# A minibinder on the helices and sheet edge of a BolA protein

The surface this binder covers is part helix and part sheet. The helical part mixes aromatic rings with positively charged side chains, and beside it lie a strand and several histidines. It belongs to a BolA family transcriptional regulator from Vitrella brassicaformis, and the binder has 87 residues. The structures and binding effects described here may be plausible, but all are computed and none is measured.

Target sequence: MGPVYDAIERKLTEELSPTSLEIVDESAGHADHLGMQEEPHKFAGGETHFRIDVTSEMFEGLSRVKRHQLVYKILDEEIKNAIHAISINAQAPE

Starting binder: MKLKYEDIFEIKRKLLSPFGDNEDLRQEAEYLFEELLDFLFEEGGEANAEEALEFLRMKREYRKNPIARKIAKIMIKIFEEYIKANQ

Co-folded model of the target and the binder:
Amino acid sequence: MGPVYDAIERKLTEELSPTSLEIVDESAGHADHLGMQEEPHKFAGGETHFRIDVTSEMFEGLSRVKRHQLVYKILDEEIKNAIHAISINAQAPE
Amino acid sequence: MKLKYEDIFEIKRKLLSPFGDNEDLRQEAEYLFEELLDFLFEEGGEANAEEALEFLRMKREYRKNPIARKIAKIMIKIFEEYIKANQ
């Protein structure tokens, strides 16, 4: 797995203690988008599109938007520097 | 306000029409719209117009690129008008 994937996995594990975590690098389907040509420093690592499925007690009582905000805060560095698009499914345990 | 998937296609056309003449802007707008779709239809969720606006406002807060922020602002305004028109 690449360095962005590894950072996402480590940070979400440390901050959310998830009961379930799945990270999918979807960058191969988007590698030649025009936006990547215009911002090469942001997309240079090849790991630019991710789908994240995460279940954590930290999401209890949070609205969907607040759950996404928490993930964005945890991954702020990766979102600024590498990730162009991120799809999040954030659930509280039942 | 509940949103249906077929309504989302009409909303997409309205949201992307201001950017159609500029490939770079249109591509950035399509990325944001794809993220919005994933948010609206994530597992177990019912699509909600007010949540869509809240999501777009959050995305604008976390984007530092001025062009991306402008795109989000335009989409927020178009979506607000769509909601008012359907109340």

Replacements are always in the binder, and target residues are marked as such. Each mutant is built on and compared with the current lead, initially the starting binder.

## Helix 3 and the sheet-facing side of helix 2

Is complex formation predicted to be favoured or disfavoured by M58A+Y62W+K64R?

Result: Disfavoured. No reliable bound arrangement emerges. In the lead, M58 lies against target V65, H68, Q69 and Y72, Y62 against target Y72, and K64 against target K80. Alanine may leave a hollow and tryptophan may be too bulky, but the effects cannot be separated.

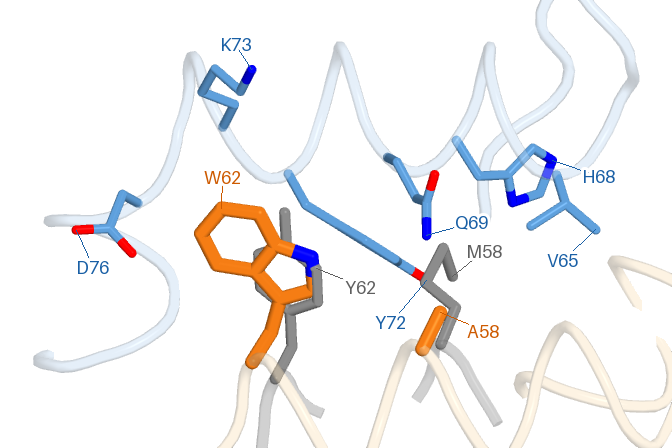
Y62W and M58A near target V65, H68, Q69 and Y72, with old side chains gray, new ones orange and target residues blue. In every panel, a dashed line is a polar contact in that particular model; the text follows the consensus of the predictions, so the two can differ.

How does D38V+G44D+I74R alter modelled recognition of the target?

Result: Recognition is about the same. D38 in helix 2 forms a salt bridge with target R51 and a hydrogen bond to target S87. Valine only rests against that serine, so those polar links seem dispensable. Positions 44 and 74 make no lasting contact, before or after.

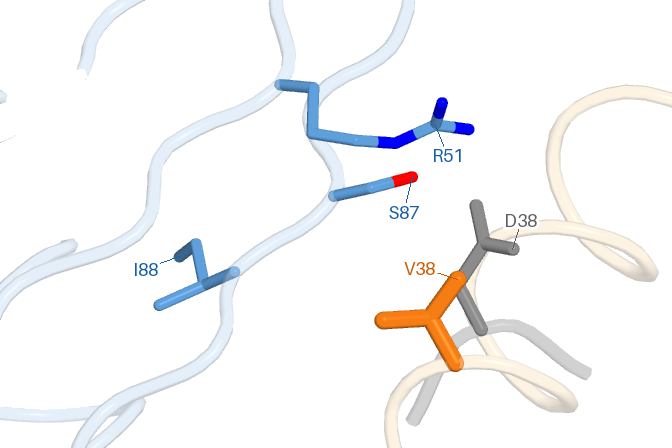
D38V near target R51, S87 and I88.

Could you tell me whether Y31I+E35W is expected to lose or gain affinity?

Result: It loses predicted affinity, and its placement becomes uncertain. Y31 had leaned on target H33, H49 and H84, while E35 hydrogen-bonded to the backbone of target I86. Hydrophobic replacements may fit this polar patch poorly.

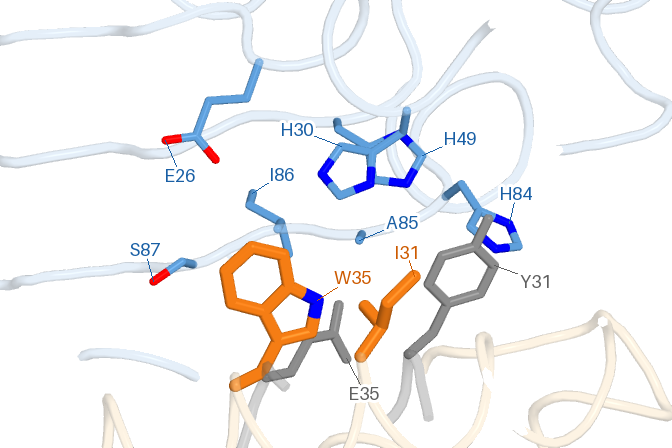
E35W and Y31I near target H49, H84, A85 and I86.

Do the predictions favour or disfavour complex formation with E23D+D38Q?

Result: Neither. Glutamine keeps the hydrogen bond to target S87 without the bridge to target R51, again suggesting that position 38 needs no charge. Position 23 stays off the interface, and Y31 loses touch with target H84.

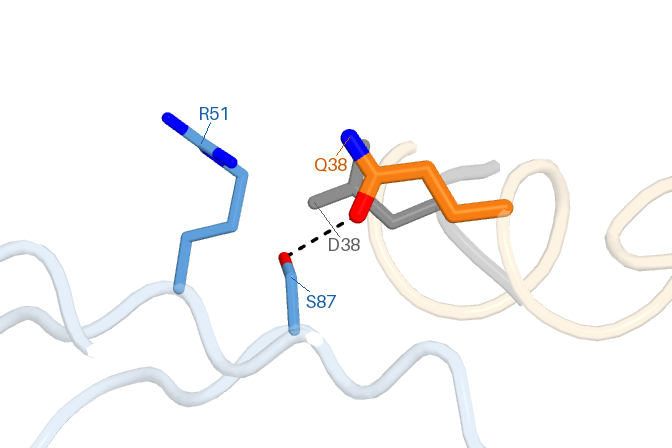
D38Q near target R51 and S87.

What does Y31D+D38V do to predicted recognition?

Result: Recognition improves, and this mutant becomes the lead. Where tyrosine only leaned on the histidines, D31 hydrogen-bonds to target H49 and H84, a natural role for a carboxylate. V38 rests on target S87, and E42 gains a salt bridge with target R67. Since D38V appeared in a neutral mutant earlier, Y31D is the likelier cause, though it is not tested alone.

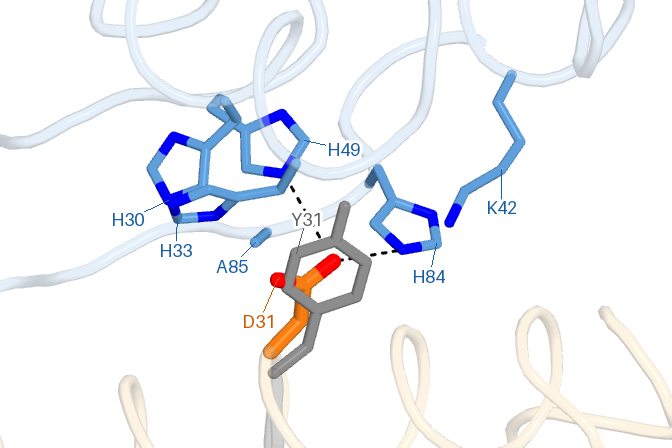
Y31D near target H33, H49, H84 and A85.

## The acidic residues and their neighbours

Does F41Y+E42A+N65R lose or gain computed affinity?

Result: It loses computed affinity. E42, in the loop after helix 2, had bridged to target R67 and hydrogen-bonded to target H68, Q91 and the A90 backbone. Alanine merely touches target N89, a plausible reason for the loss. Position 41 grazes target R64 either way, and R65 newly brushes target H84, whose hydrogen bonds to E28 and D31 disappear.

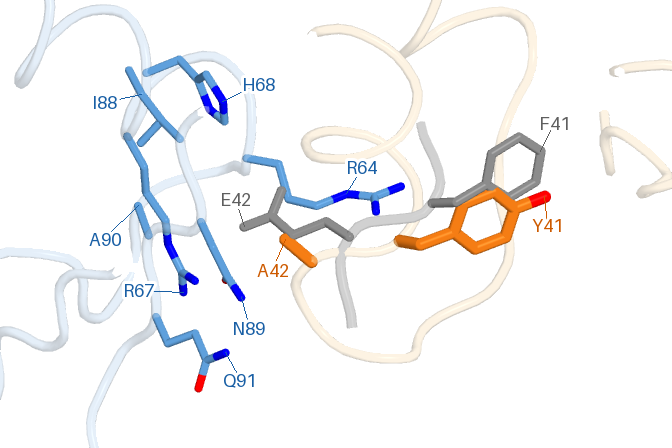
E42A and F41Y near target R64, R67, H68 and N89.

Is the modelled complex favoured or disfavoured by E34K+E35M+E43N?

Result: Strongly disfavoured, with no dependable placement. E34 and E43 had only skimmed the target, whereas E35 bonded to the backbone of target I86. Methionine's side chain cannot match that polar role, making it a suspect, but the mutant also sheds considerable negative charge.

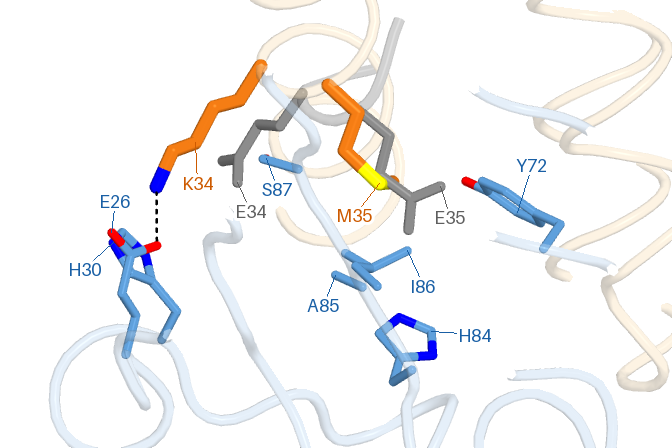
E35M and E34K near target H30, A85 and I86.

How does predicted recognition respond to M58L+Y62A?

Result: It worsens. L58 still meets target H68, Q69 and Y72, and A62 still reaches target Y72, though alanine offers far less surface than a ring. Elsewhere, D31 gains a hydrogen bond to target H33, but E42 loses its links to target R67 and A90.

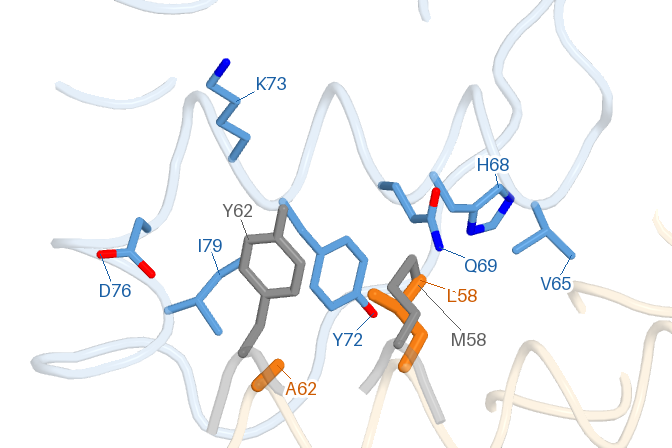
M58L and Y62A near target H68, Q69 and Y72.

Would you expect D24N+E51R+Y62A to lose or gain affinity?

Result: It loses a great deal of predicted affinity, and no trustworthy complex emerges. E51 in helix 3 had paired with target R64, so arginine there probably turns attraction into repulsion. Y62A also removes the ring beside target Y72, while D24 had no lasting contact.

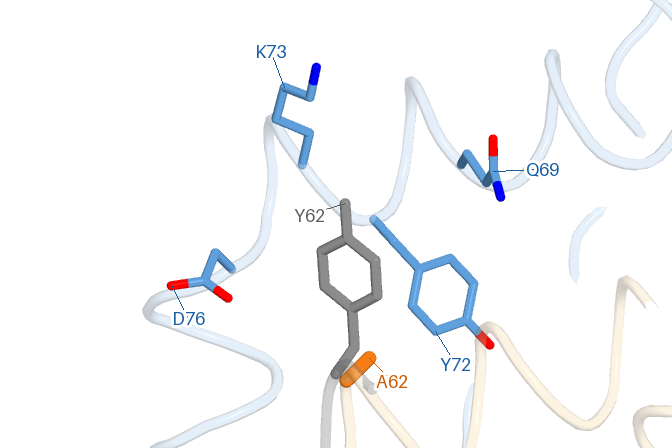
Y62A near target Q69, Y72, K73 and D76, with the mutant overlaid on the earlier design's pose.

## The histidine patch and the face around target Y72

Is complex formation computed to be favoured or disfavoured by Q27E+R57K?

Result: Favoured, and both replacements are carried forward. Position 27 shifts from target L34 to target H33, while position 57 stays clear of the interface. F55 now meets target H68, and Y62 reaches target Q69. A slightly closer seating of helix 3 is possible, but the contacts give no clear explanation.

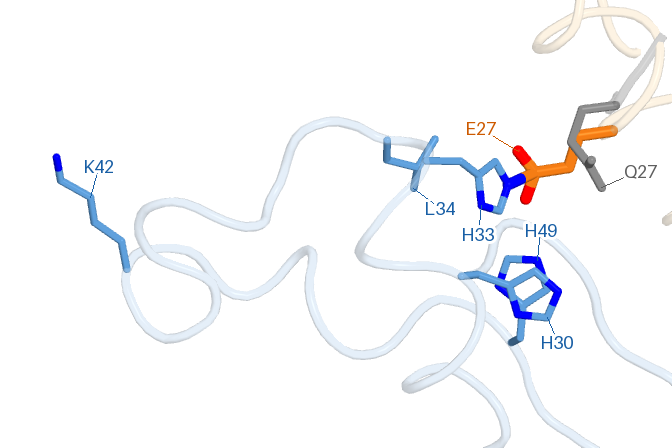
Q27E near target H30, H33 and L34.

How does Y62V+K64W change recognition in the model?

Result: Recognition worsens. Tyrosine had spanned target Q69, Y72 and K73, while valine reaches only the target tyrosine, and M58 slips off target H68. W64 adds contact with target K42 and a hydrogen bond to the target K80 backbone, apparently too little to compensate.

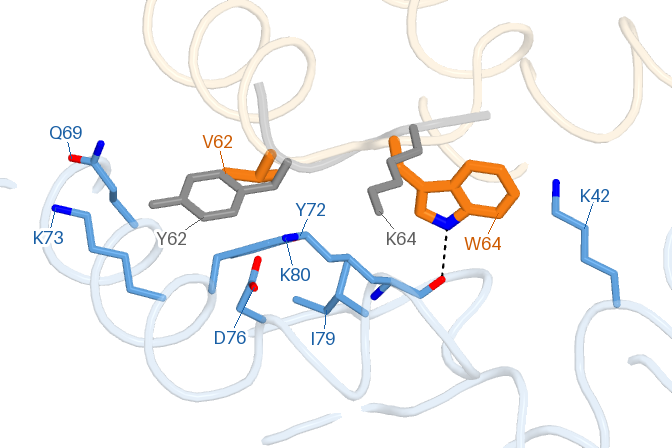
Y62V and K64W near target K42, Q69, Y72, K73 and K80.

Is F55L+K59I predicted to lose or gain affinity?

Result: It gains predicted affinity and becomes the lead. L55 keeps the contact with target H68, and I59 touches target Y72 more lightly than lysine did. E35 trades its bond to the target I86 backbone for hydrogen bonds to target H68 and Y72, while E42 releases that histidine. The smaller side chains may make room for this shift.

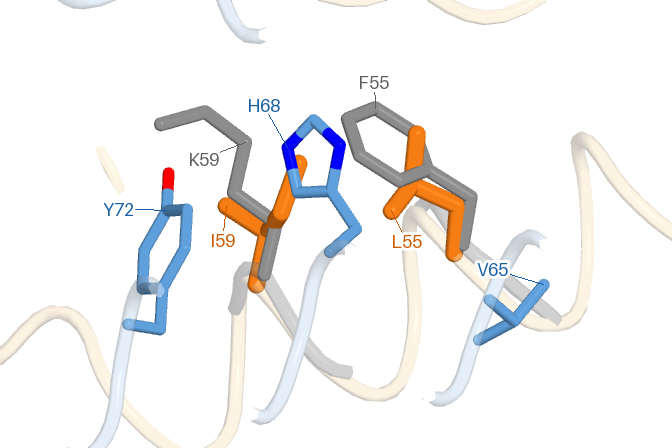
F55L and K59I near target V65, H68 and Y72.

Does E46P+M58L favour or disfavour the predicted complex?

Result: It strongly disfavours it. The backbone of loop residue E46 had hydrogen-bonded to target R64, which the rigid proline only grazes. L58 keeps methionine's partners, yet E35 loses its bonds to target H68 and Y72. Branched leucine may fit this spot less well than flexible methionine.

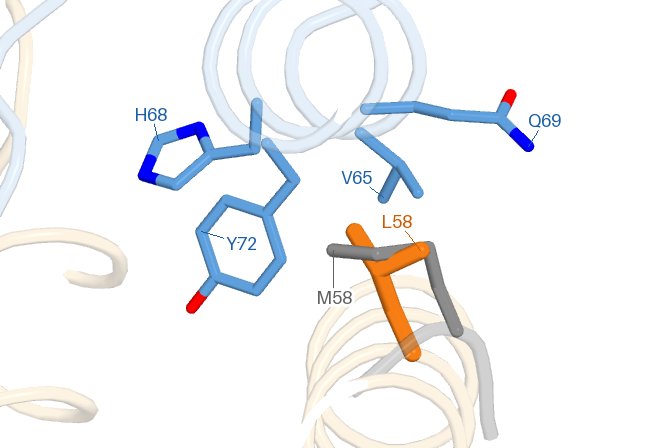
M58L near target V65, H68, Q69 and Y72.

How is recognition expected to change with M58L+N65R?

Result: It worsens greatly. Asparagine had brushed target E39, whereas R65 hydrogen-bonds to target H84, which E28 releases. L58 again keeps the same partners, and E35 again loses its bond to target H68. The recurrence casts suspicion on leucine without isolating it.

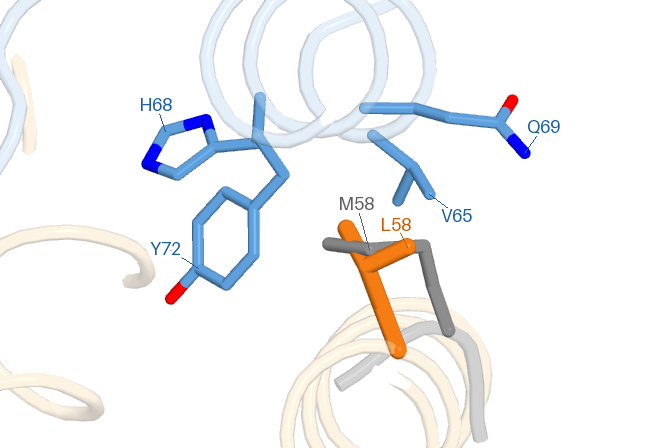
M58L beside target H68, Q69 and Y72.

Could you say whether E28G+E35Q loses or gains modelled affinity?

Result: Neither, so the lead stays. Glycine gives up the hydrogen bond to target H84. Q35 leaves target H68 but bonds to target Y72 and the I86 backbone, and R63 finds new partners in the backbone of target I79 and I83. Hydrogen bonding may matter more than charge at position 35.

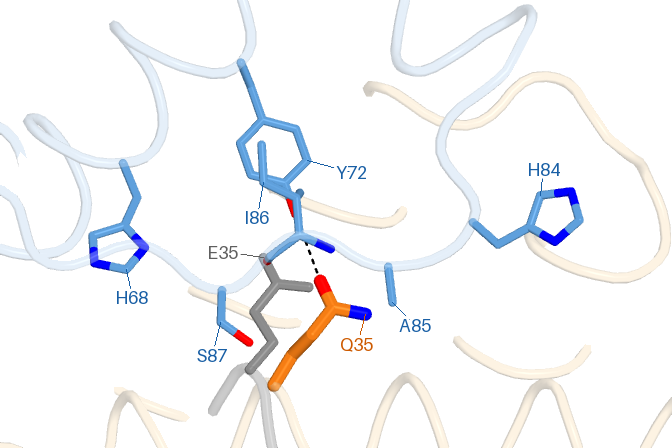
E35Q near target H68, Y72, A85 and I86.

## The loops and the rim of the interface

Is complex formation predicted to be helped or hindered by E43Q+R63H?

Result: Strongly hindered. R63, in the loop after helix 3, had lain along target I79 and hydrogen-bonded to target Y72 and the H84 backbone. Histidine, probably too short for that span, only rests against the tyrosine, which Y62 no longer touches. Position 43 swaps a backbone bond to target Q91 for a hydrogen bond to target R64.

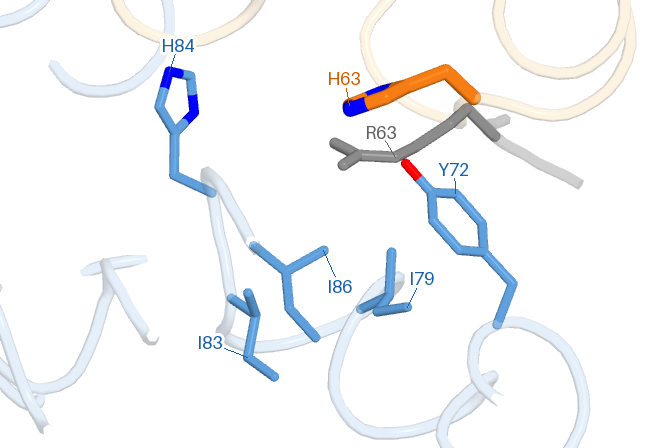
R63H near target Y72, I79, I83 and H84.

How does I59M+Y62N alter computed recognition?

Result: Recognition worsens. M59 skims target Y72 much as isoleucine did. N62 keeps that partner but loses target Q69 and K73, and R63 leaves target I79. The reduced coverage at position 62 seems the likelier cause.

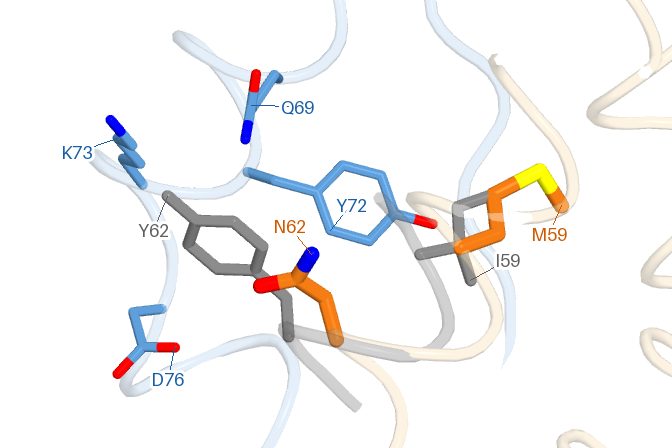
Y62N and I59M near target Q69, Y72 and K73.

Should E30L+E34K+N65R be expected to lose or gain affinity?

Result: It gains predicted affinity and takes over as lead. E34 had only grazed target S87, whereas K34 forms a salt bridge with target E26, a plausible benefit. R65 settles against target H84 as E28 lets go, and position 30 remains off the interface. E34K and N65R both featured in poorer mutants, so their partners or the changed background evidently matter.

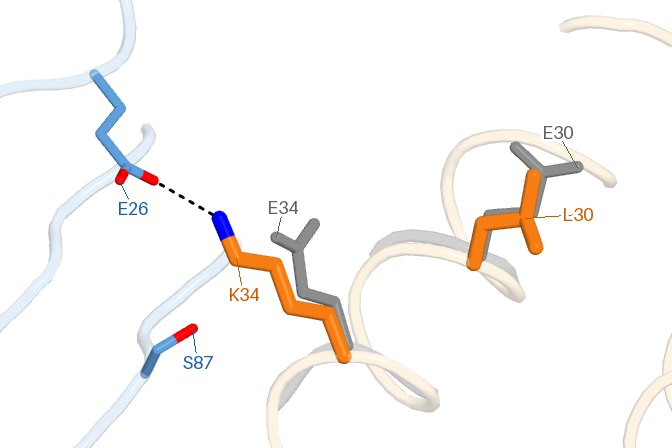
E34K and E30L with target E26 and S87.

Is the computed complex favoured or disfavoured by E42A+M58L?

Result: Disfavoured. Alanine gives up the salt bridge that E42 now makes with target R64 and only brushes target N89 and Q91. L58 retains methionine's partners, but E35 once more loses its bonds to target H68 and Y72. Either replacement could contribute.

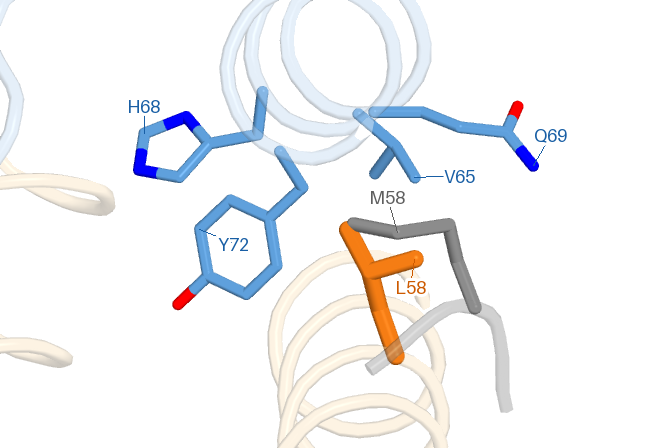
M58L with target V65, H68, Q69 and Y72.

## The whole interface

The best design overall is the E30L+E34K+N65R mutant, which also carries Y31D+D38V, Q27E+R57K and F55L+K59I. It is predicted to bind far better than the starting binder, with a confidently modelled interface.

Final binder: MKLKYEDIFEIKRKLLSPFGDNEDLREEALDLFKELLVFLFEEGGEANAEEALELLKMIREYRKRPIARKIAKIMIKIFEEYIKANQ

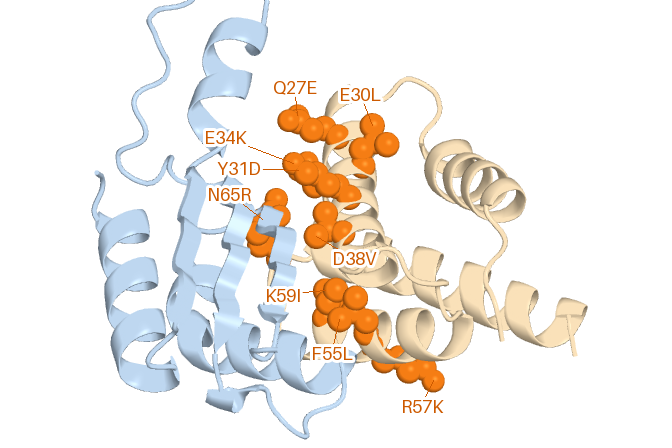
The final complex, with the target pale blue, the binder pale orange and side chains that differ from the start as orange spheres.

What does this target want from a binder?

The predictions favour broad coverage of the target helix bearing V65, H68, Q69 and Y72. Binder F39, M58 and Y62 supply it, with aliphatic L55 and I59 alongside. Methionine suits position 58 and tyrosine position 62: every mutant that replaces either fares worse, although always with other replacements present.

Around that core, they favour matched polar groups. Binder E42 and E51 pair with target R64, D31 bonds to target H49, and K34 pairs with target E26. Position 35 suits glutamate or glutamine, able to bond near target H68 and Y72, and the long R63 links target Y72 to the H84 backbone. Position 38 tolerates aspartate, glutamine or valine.

The changes to avoid, inferred from combined replacements, are leucine or alanine at 58, smaller residues or tryptophan at 62, hydrophobic residues at 35, alanine at 42, positive charge at 51 and a shorter side chain at 63. Proline at 46 and isoleucine at 31 are also suspect.